Biochemist: Let's go through a three-helix minibinder against a bacterial tRNA(adenine(34)) deaminase, the enzyme that converts adenosine to inosine at the wobble position of a tRNA. These are the two chains.

Target sequence: MNKNIIIEKLKNLNEKAKKSGDVPISCIVVKDNKIVSEAYNMKEKLNDPTAHAEILAIKKAAKVLKTWNLKGCIIYVTLKPCDMCFEVIKEARIKSVNYILPIEKKVNNNIVFKQIVTSEKDSFSKELKEFFNNKR
Starting binder sequence: HLSRKEYARQFNQKVDFAEWMIQQLEYYPDDERAQALIAQAEALIAILEAAIDQLENPEAPDIPQETLDQIIDAFLDLFDATFDFLDEMGNQ

In silico complex, binder last:
């Protein structure tokens, strides 16, 4: 799937998260080069501490594919998953996670984390910084 | 401009994000800059949590706007410094 298509979809999903006052983090699950599910952070909207973009996207993908076993699926997410979401990704048997922020090396796990190289990286970090800037 | 409730909500989001930054920095346990940033993040979380407690207590006095702005500025400084560090380490 074209990287630019994925990035544009993540941008649009982040706008939805911001509409409900949620941190702009979004996630897409792909299998066989087709988008299976899309989600965005809904922690505030749903009053649910587990309603992270990754968890919602995984749950939707499992329903669409009619299986808990998401082996062969690829995750695309705007922010590298937190520890909670990392454990859920492991439980789903997902081996490929691509993230926009930050640039870093990951060691000592059997999940391949790959940073998405894009000219849009700075726009995603600027979006987060602006979201957190609420001075007045 | 923002209500006490709205500031508390947004400060809780900053606490969550600071915790995420600590998780990323902990991949560099022997790096002096990473450890300094972790300490900065932990101190800021304590400040944020104290501010949240005051904002959520209707009997407590208002936090001055300048103090709220200083807390936000400290978070944005941590944000920049953390991403600068992580980007540098990712490019090595």
């Amino acid at each position: 799937m074209n990287k630019n298509i994925i990035i544009e979809k993540l941008k649009n999903l982040n706008e939805k998260a911001k509409k409900s006052g949620d941190v702009p983090i979004s996630c897409i699950v792909v299998k066989d080069n087709k988008i299976v599910s899309e989600a965005y952070n809904m922690k505030e909207k749903l009053n649910d501490p587990t309603a992270h973009a990754e968890i919602l996207a995984i749950k939707k993908a499992a329903k669409v594919l009619k299986t808990w076993n998401l082996k062969g699926c690829i995750i695309y997410v705007t922010l590298k998953p937190c520890d909670m979401c990392f454990e859920v990704i492991k439980e789903a048997r997902i081996k490929s996670v691509n993230y926009i922020l930050p640039i870093e090396k990951k060691v000592n796990n059997n999940i391949v984390f790959k940073q998405i190289v894009t000219s849009e990286k700075d726009s995603f970090s600027k979006e987060l910084k602006e979201f957190f800037n609420n001075k007045r | 401009h923002l209500s006490r409730k709205e500031y508390a909500r947004q400060f809780n989001q900053k606490v969550d994000f600071a915790e995420w930054m600590i998780q990323q920095l902990e991949y560099y346990p022997d790096d002096e800059r990473a450890q300094a940033l972790i300490a900065q993040a932990e101190a800021l979380i304590a400040i944020l949590e104290a501010a949240i407690d005051q904002l959520e207590n209707p009997e407590a006095p208002d936090i001055p706007q300048e103090t709220l702005d200083q807390i936000i500025d400290a978070f944005l400084d941590l944000f920049d410094a953390t991403f600068d560090f992580l980007d540098e380490m990712g490019n090595q």

How does the starting design sit?

Structural biologist: Everything we say about structure and binding here comes from computational prediction, not from measurement. In the model, binder helices 1 and 3 lie against the target, while helix 2 makes no listed contact. The centre is greasy: binder F17, F75, L76 and F79 gather around target F132, and binder W20, F83 and L86 reach target P102. Charged pairs surround it, with binder D16 on target K43, D73 on K135, D80 on K129 and D87 on K121. Binder K14 and Q10 hydrogen-bond near the target's C-terminal end. This is our first parent sequence, and each candidate is compared with the parent of the moment.

Biochemist: The first candidate is Q10M+L76E. Q10, on helix 1, hydrogen-bonds to target N134. L76, on helix 3, rests against target K129, F132 and N133. What happens when one becomes greasy and the other acidic?

Structural biologist: The pair comes out behind in the prediction, so the parent sequence stays. The model no longer settles on a clear placement, so there are no new contacts to read. One plausible inference is that a charged E76 suits the surface of F132 poorly, even with K129 nearby. Since the two changes come together, neither can be blamed alone.

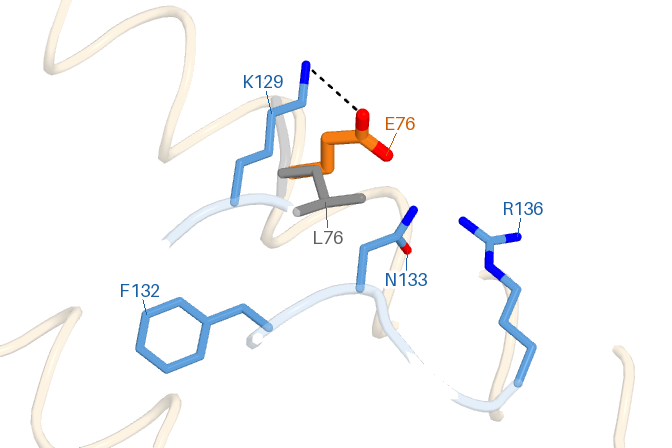
Close-up of L76E, old side chain gray and new one orange, with target residues K129, F132, N133 and R136 in blue. These views use one predicted model apiece and draw its polar contacts as dashes; the description keeps to bonds found in a majority of the models.

Biochemist: Next is I72H, also on helix 3. The isoleucine touches target N134 and K135. Does a polar ring work there?

Structural biologist: It is level with the parent in the prediction, and I72 is kept. H72 leaves N134 and K135 and instead touches N133 and R136, hydrogen-bonding to both. Elsewhere, binder L2 and Q10 lose their contacts with N134, while Y27 gains one with K80. My inference is that the new polar contacts roughly offset the lost ones.

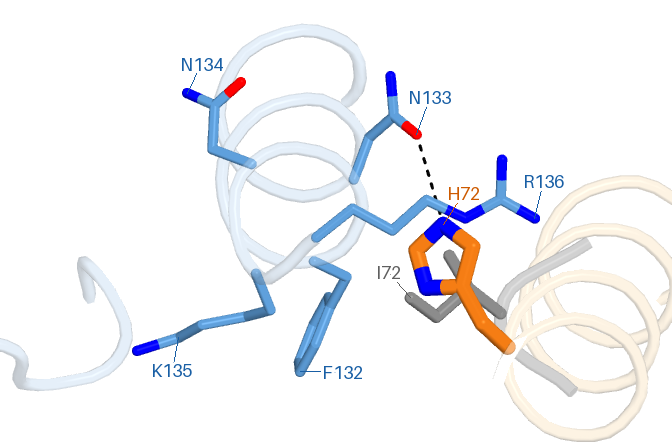
Close-up of I72H with target residues F132, N133, N134, K135 and R136.

Biochemist: L2 sits in the loop before helix 1 and touches target N134. The candidate is L2D, which swaps a greasy side chain for a charged one.

Structural biologist: The calculation sees no real difference, so L2 remains. D2 holds no steady contact with the target, yet the predicted result doesn't suffer. That suggests the single contact L2 makes with N134 contributes little.

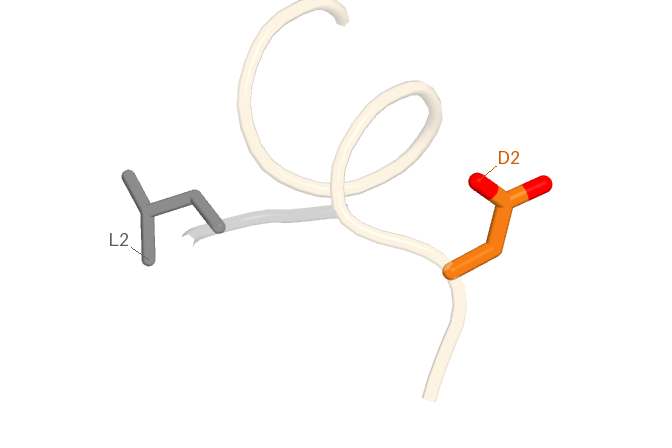
Close-up of L2D, with the old binder laid onto the new pose; no target residue is close enough to be drawn.

Biochemist: Now Q24R on helix 1. Q24 is only loosely near target K80, P81 and E104. Arginine is longer and positively charged, which could please E104 but not K80.

Structural biologist: This change is favored by the calculation, a plain predicted gain, and R24 enters the parent sequence. R24 touches K80 and P102, hydrogen-bonds to the backbone of P81 and forms a salt bridge with E104. It does sit near the like charge of K80. The likely reason for the gain is that a longer, charged side chain finds partners the glutamine hardly reached, and these outweigh that repulsion.

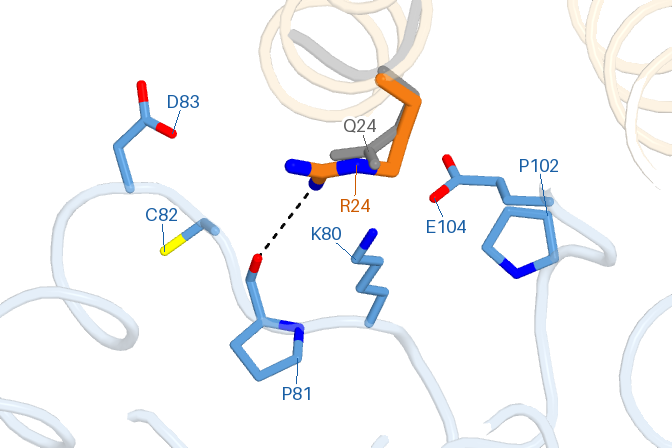
Close-up of Q24R with target residues K80, P81, C82, D83, P102 and E104.

Biochemist: With R24 in place, the next candidate is Q10R. Q10 hydrogen-bonds to target N134, and arginine could do the same with added charge.

Structural biologist: No predicted gain or loss, and Q10 stays. R10 keeps both the contact and the hydrogen bond with N134. Both side chains are polar and can satisfy an asparagine, which probably explains the tie.

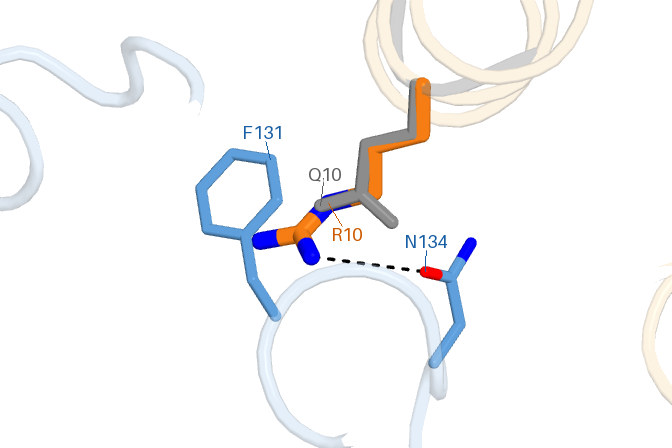
Close-up of Q10R with target residues F131 and N134.

Biochemist: What if Q10R is joined by a change in the loop, as L2M+Q10R? Methionine is still greasy, but more flexible than leucine.

Structural biologist: Again the score barely moves, and neither change is carried forward. M2 touches N134 as L2 does. R10 now hydrogen-bonds to the backbone of F131 and touches F131 and N134. Binder F79 gains a contact with F132, while D87 loses its contact with I103. The contacts are rearranged without a clear net benefit.

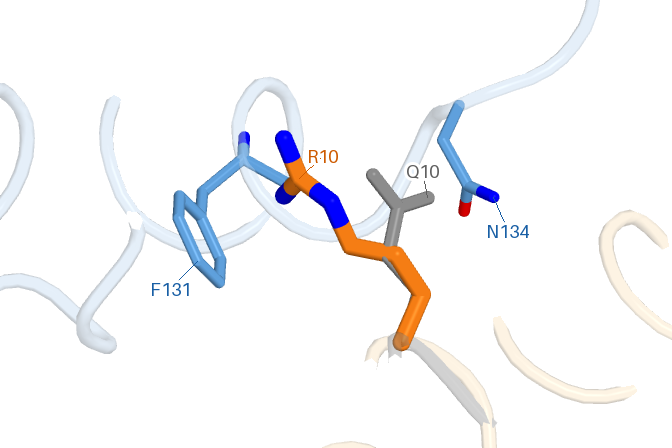
Close-up of Q10R, here modelled together with L2M, with target residues F131 and N134.

Biochemist: Then L2M by itself, with Q10 left alone?

Structural biologist: On its own it is neither superior nor inferior by the score, so L2 is retained. M2 keeps the contact with N134, and D87 again loses its contact with I103. One greasy side chain replaces another of similar size, so a small effect is unsurprising.

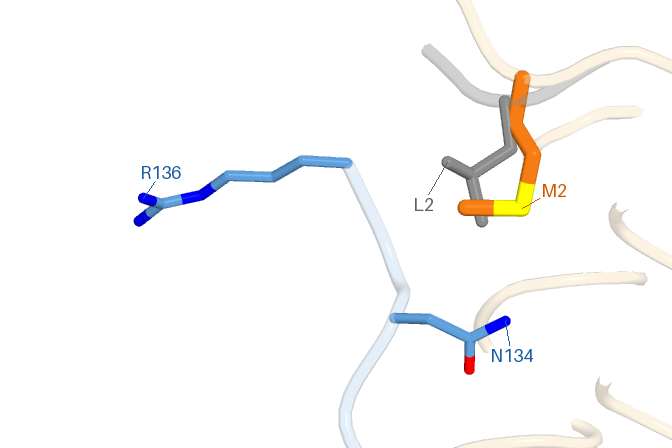
Close-up of L2M with target residues N134 and R136.

Biochemist: The next candidate is Q13I+N91R. Q13, on helix 1, hydrogen-bonds to the backbone of target G21 and touches V23 and F131. N91, near the end of helix 3, is only loosely near I103. The first change gives up a hydrogen bond for a greasy side chain, and the second adds a positive charge.

Structural biologist: Together they are far superior by the score, and both join the parent sequence. I13 loses the hydrogen bond to G21 and the contact with V23, but touches E44 and F131. R91 is still only loosely near I103. Elsewhere, F79 touches F132 and D87 hydrogen-bonds to the backbone of I103, while R9 loses E44 and R24 loses P102. I13 against the aromatic F131 may help, but the pair isn't separated here, so the credit stays shared.

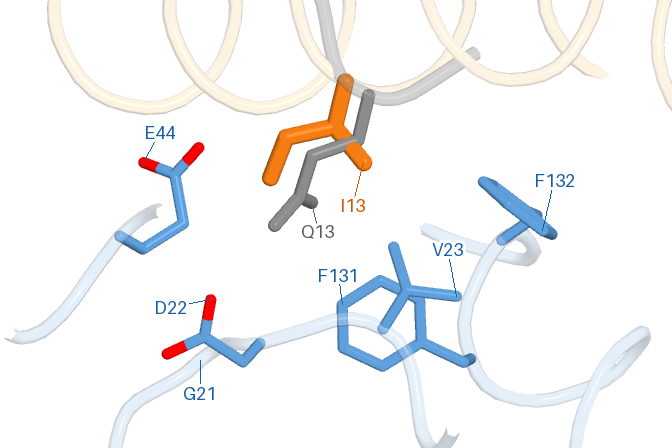
Close-up of Q13I with target residues G21, D22, V23, E44, F131 and F132.

Biochemist: Here is a partial test: Q10R+I13Q. It restores the glutamine at 13, keeps R91, and brings back the arginine at 10.

Structural biologist: It falls far behind in the prediction, so Q10 and I13 stay. Q13 regains its hydrogen bond to the backbone of G21 and its contacts with V23 and F131. R10 touches N134 but no longer hydrogen-bonds to it. So recovering the G21 hydrogen bond isn't enough. Q10R was neutral in the earlier parent, which hints that I13 matters, but with two changes made at once it remains a hint.

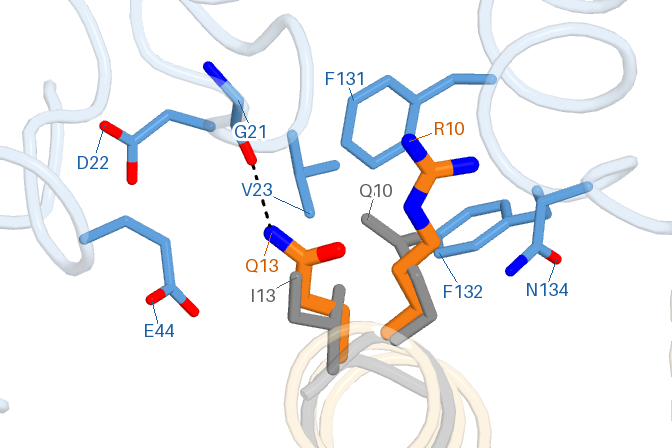
Close-up of I13Q and Q10R with target residues G21, D22, V23, E44, F131, F132 and N134.

Biochemist: Let's move to K14 on helix 1. It hydrogen-bonds to the backbone of target F132 and to N134, and also lies against F132. The candidate is K14V: shorter, greasy and uncharged.

Structural biologist: That is strongly disfavored by the calculation, and K14 stays. V14 still touches F132 and adds K135, but both of K14's hydrogen bonds are gone. Q10 also swaps N134 for K135. I infer that contact with F132 alone doesn't replace the lost polar partners.

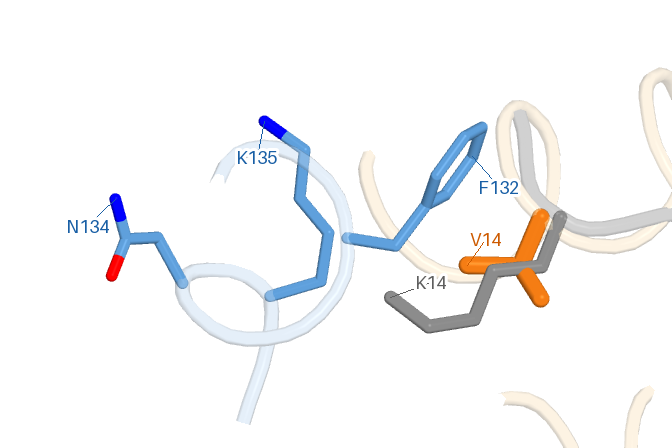
Close-up of K14V with target residues F132, N134 and K135.

Biochemist: F75 on helix 3 faces target F132, aromatic to aromatic. What about F75L, which stays greasy but loses the ring?

Structural biologist: A large predicted loss, so F75 is kept. The model has no settled placement for this candidate, and its contacts can't be compared. The likely reading is that leucine, smaller and without a ring, covers F132 less well.

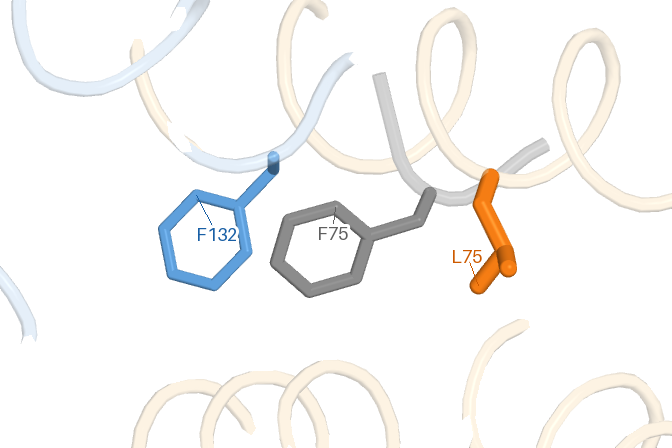
Close-up of F75L with target residue F132.

Biochemist: The same exchange can be made on helix 1. F17 touches target L79, L128 and F132, and the candidate is F17L.

Structural biologist: It too comes out far behind in the prediction, and F17 remains. Once more the placement is too uncertain to read contacts from. F17 sits among three greasy target residues, so a smaller side chain probably leaves that pocket less well filled.

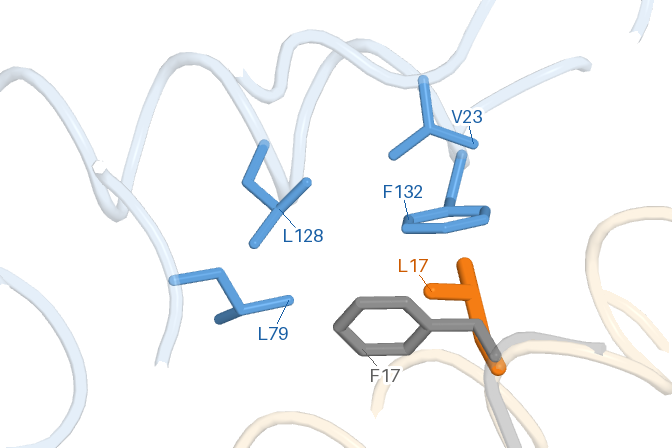
Close-up of F17L, with the variant laid onto the earlier design's pose and target residues V23, L79, L128 and F132.

Biochemist: Back to position 14 with K14E. Unlike valine, glutamate is polar, but it reverses the charge.

Structural biologist: It is far inferior by the score, and the lysine stays. E14 touches F132 but makes neither of K14's hydrogen bonds. Q10 turns from N134 to the backbone of F132, and D69 loses K135. Valine and glutamate differ greatly, yet both lose the same two hydrogen bonds, so those bonds are the likeliest common reason.

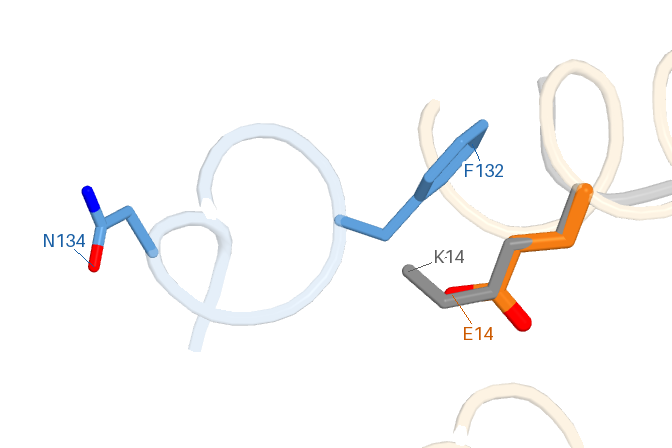
Close-up of K14E with target residues F132 and N134.

Biochemist: Now Q10R+R33E. R33 is on helix 2 and has no steady contact with the target, so this tests position 10 again alongside a charge reversal away from the interface.

Structural biologist: The pair is disfavored, a plain predicted loss, and neither change is kept. R10 touches N134 but lacks the hydrogen bond Q10 makes. E33 touches nothing on the target, and D73 loses its contact with K135, though not its salt bridge. The contacts don't show which change is responsible.

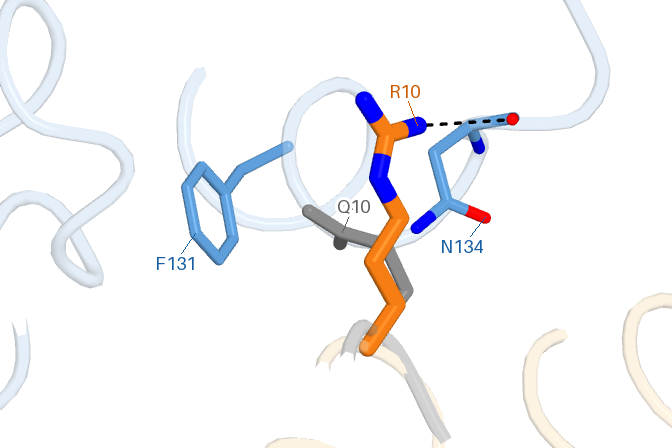
Close-up of Q10R, here modelled together with R33E, with target residues F131 and N134.

Biochemist: M89 is near the end of helix 3, with no steady target contact. The candidate is M89I, one greasy residue for another.

Structural biologist: It comes out ahead in the prediction, and I89 joins the parent sequence. I89 is only loosely near E104. The one other gain is a hydrogen bond from the backbone of Y27 to K106. These contacts don't really explain the improvement.

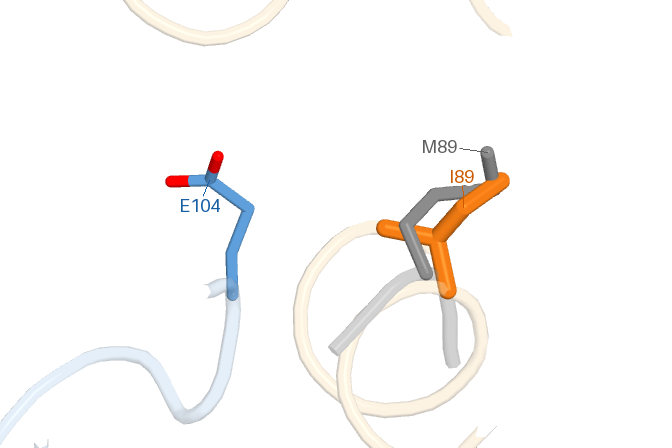
Close-up of M89I with target residue E104.

Biochemist: D87 on helix 3 has a salt bridge with target K121, a hydrogen bond to the backbone of I103 and a contact with I103. D87E keeps the charge and lengthens the side chain.

Structural biologist: A large predicted loss, so D87 stays. E87 keeps the salt bridge and the contact with I103, but not the hydrogen bond to its backbone. Y27 and Y28 also lose contacts with K106, N108 and E104, while R24 gains a salt bridge with E104. The inference is that the right charge isn't enough here, and that the extra length costs a hydrogen bond.

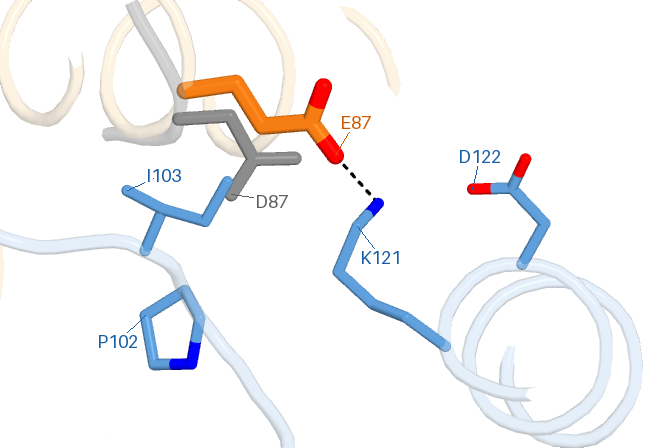
Close-up of D87E with target residues P102, I103, K121 and D122.

Biochemist: And L2M once more, now that the parent carries I13, R24, I89 and R91?

Structural biologist: It is still a tie by the score, and L2 is kept. M2 touches N134 just as L2 does. R24 gains a salt bridge with E104, yet the prediction doesn't improve.

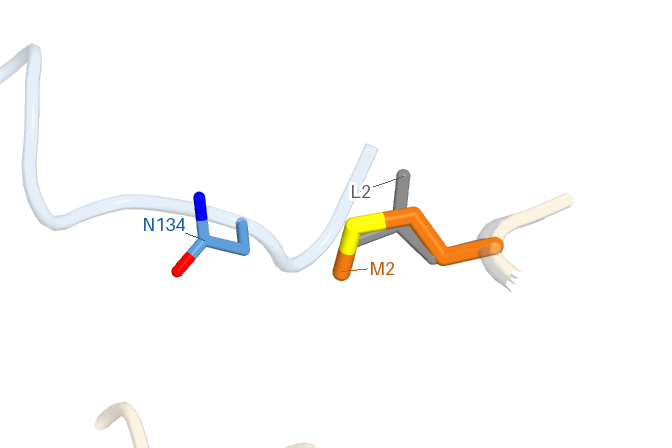
Close-up of L2M with target residue N134.

Biochemist: So which sequence stands as the overall best?

Structural biologist: The parent carrying Q13I, Q24R, M89I and N91R, which is far superior by the score to the starting design.

Best binder sequence: HLSRKEYARQFNIKVDFAEWMIQRLEYYPDDERAQALIAQAEALIAILEAAIDQLENPEAPDIPQETLDQIIDAFLDLFDATFDFLDEIGRQ

In its model, R9 has a salt bridge with E44, I13 touches E44, R24 hydrogen-bonds to the backbone of P81, and R91 touches I103. The central contacts around F132 remain.

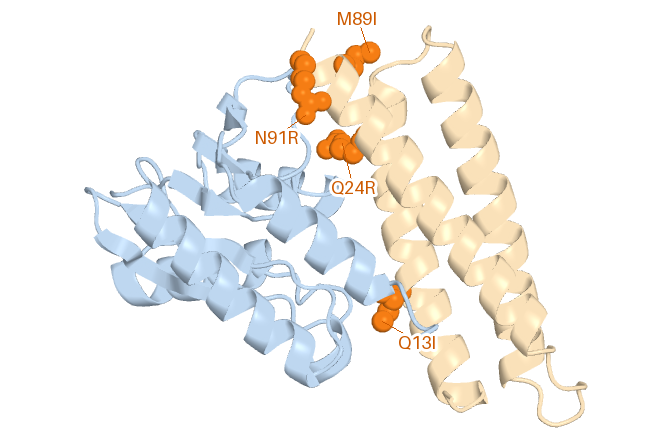
The whole complex, target pale blue and binder pale orange, with the side chains that differ from the start shown as orange spheres.

Biochemist: What, then, does this target want from a binder?

Structural biologist: The predictions favor aromatic side chains around target F132. Binder F17 and F75 should stay phenylalanine, since leucine costs a lot at either place. L76 faces the same patch, and an acid there is best avoided, though that evidence comes from a paired change.

Position 14 favors a lysine that can hydrogen-bond to the F132 backbone and to N134. Neither a greasy residue nor an acid replaces it. Position 87 favors aspartate, which serves both K121 and the I103 backbone; glutamate keeps the charge but fares much worse.

At position 24, arginine is favored over glutamine. Its salt bridge with E104 comes and goes between models, so it shouldn't get all the credit. At position 13, isoleucine looks better than glutamine, but both tests there include a second change. Isoleucine at 89 is favored for reasons the contacts leave open, and the separate value of R91 is unknown.

Other positions are more forgiving. Position 2 tolerates leucine, methionine or aspartate, and position 72 accepted histidine in the starting design. Position 10 takes glutamine or arginine in the earlier parent, but the later pairs containing arginine do worse, so glutamine is the safer choice. The predictions favor keeping the aromatic centre and its exact polar partners, and making trials at the edges.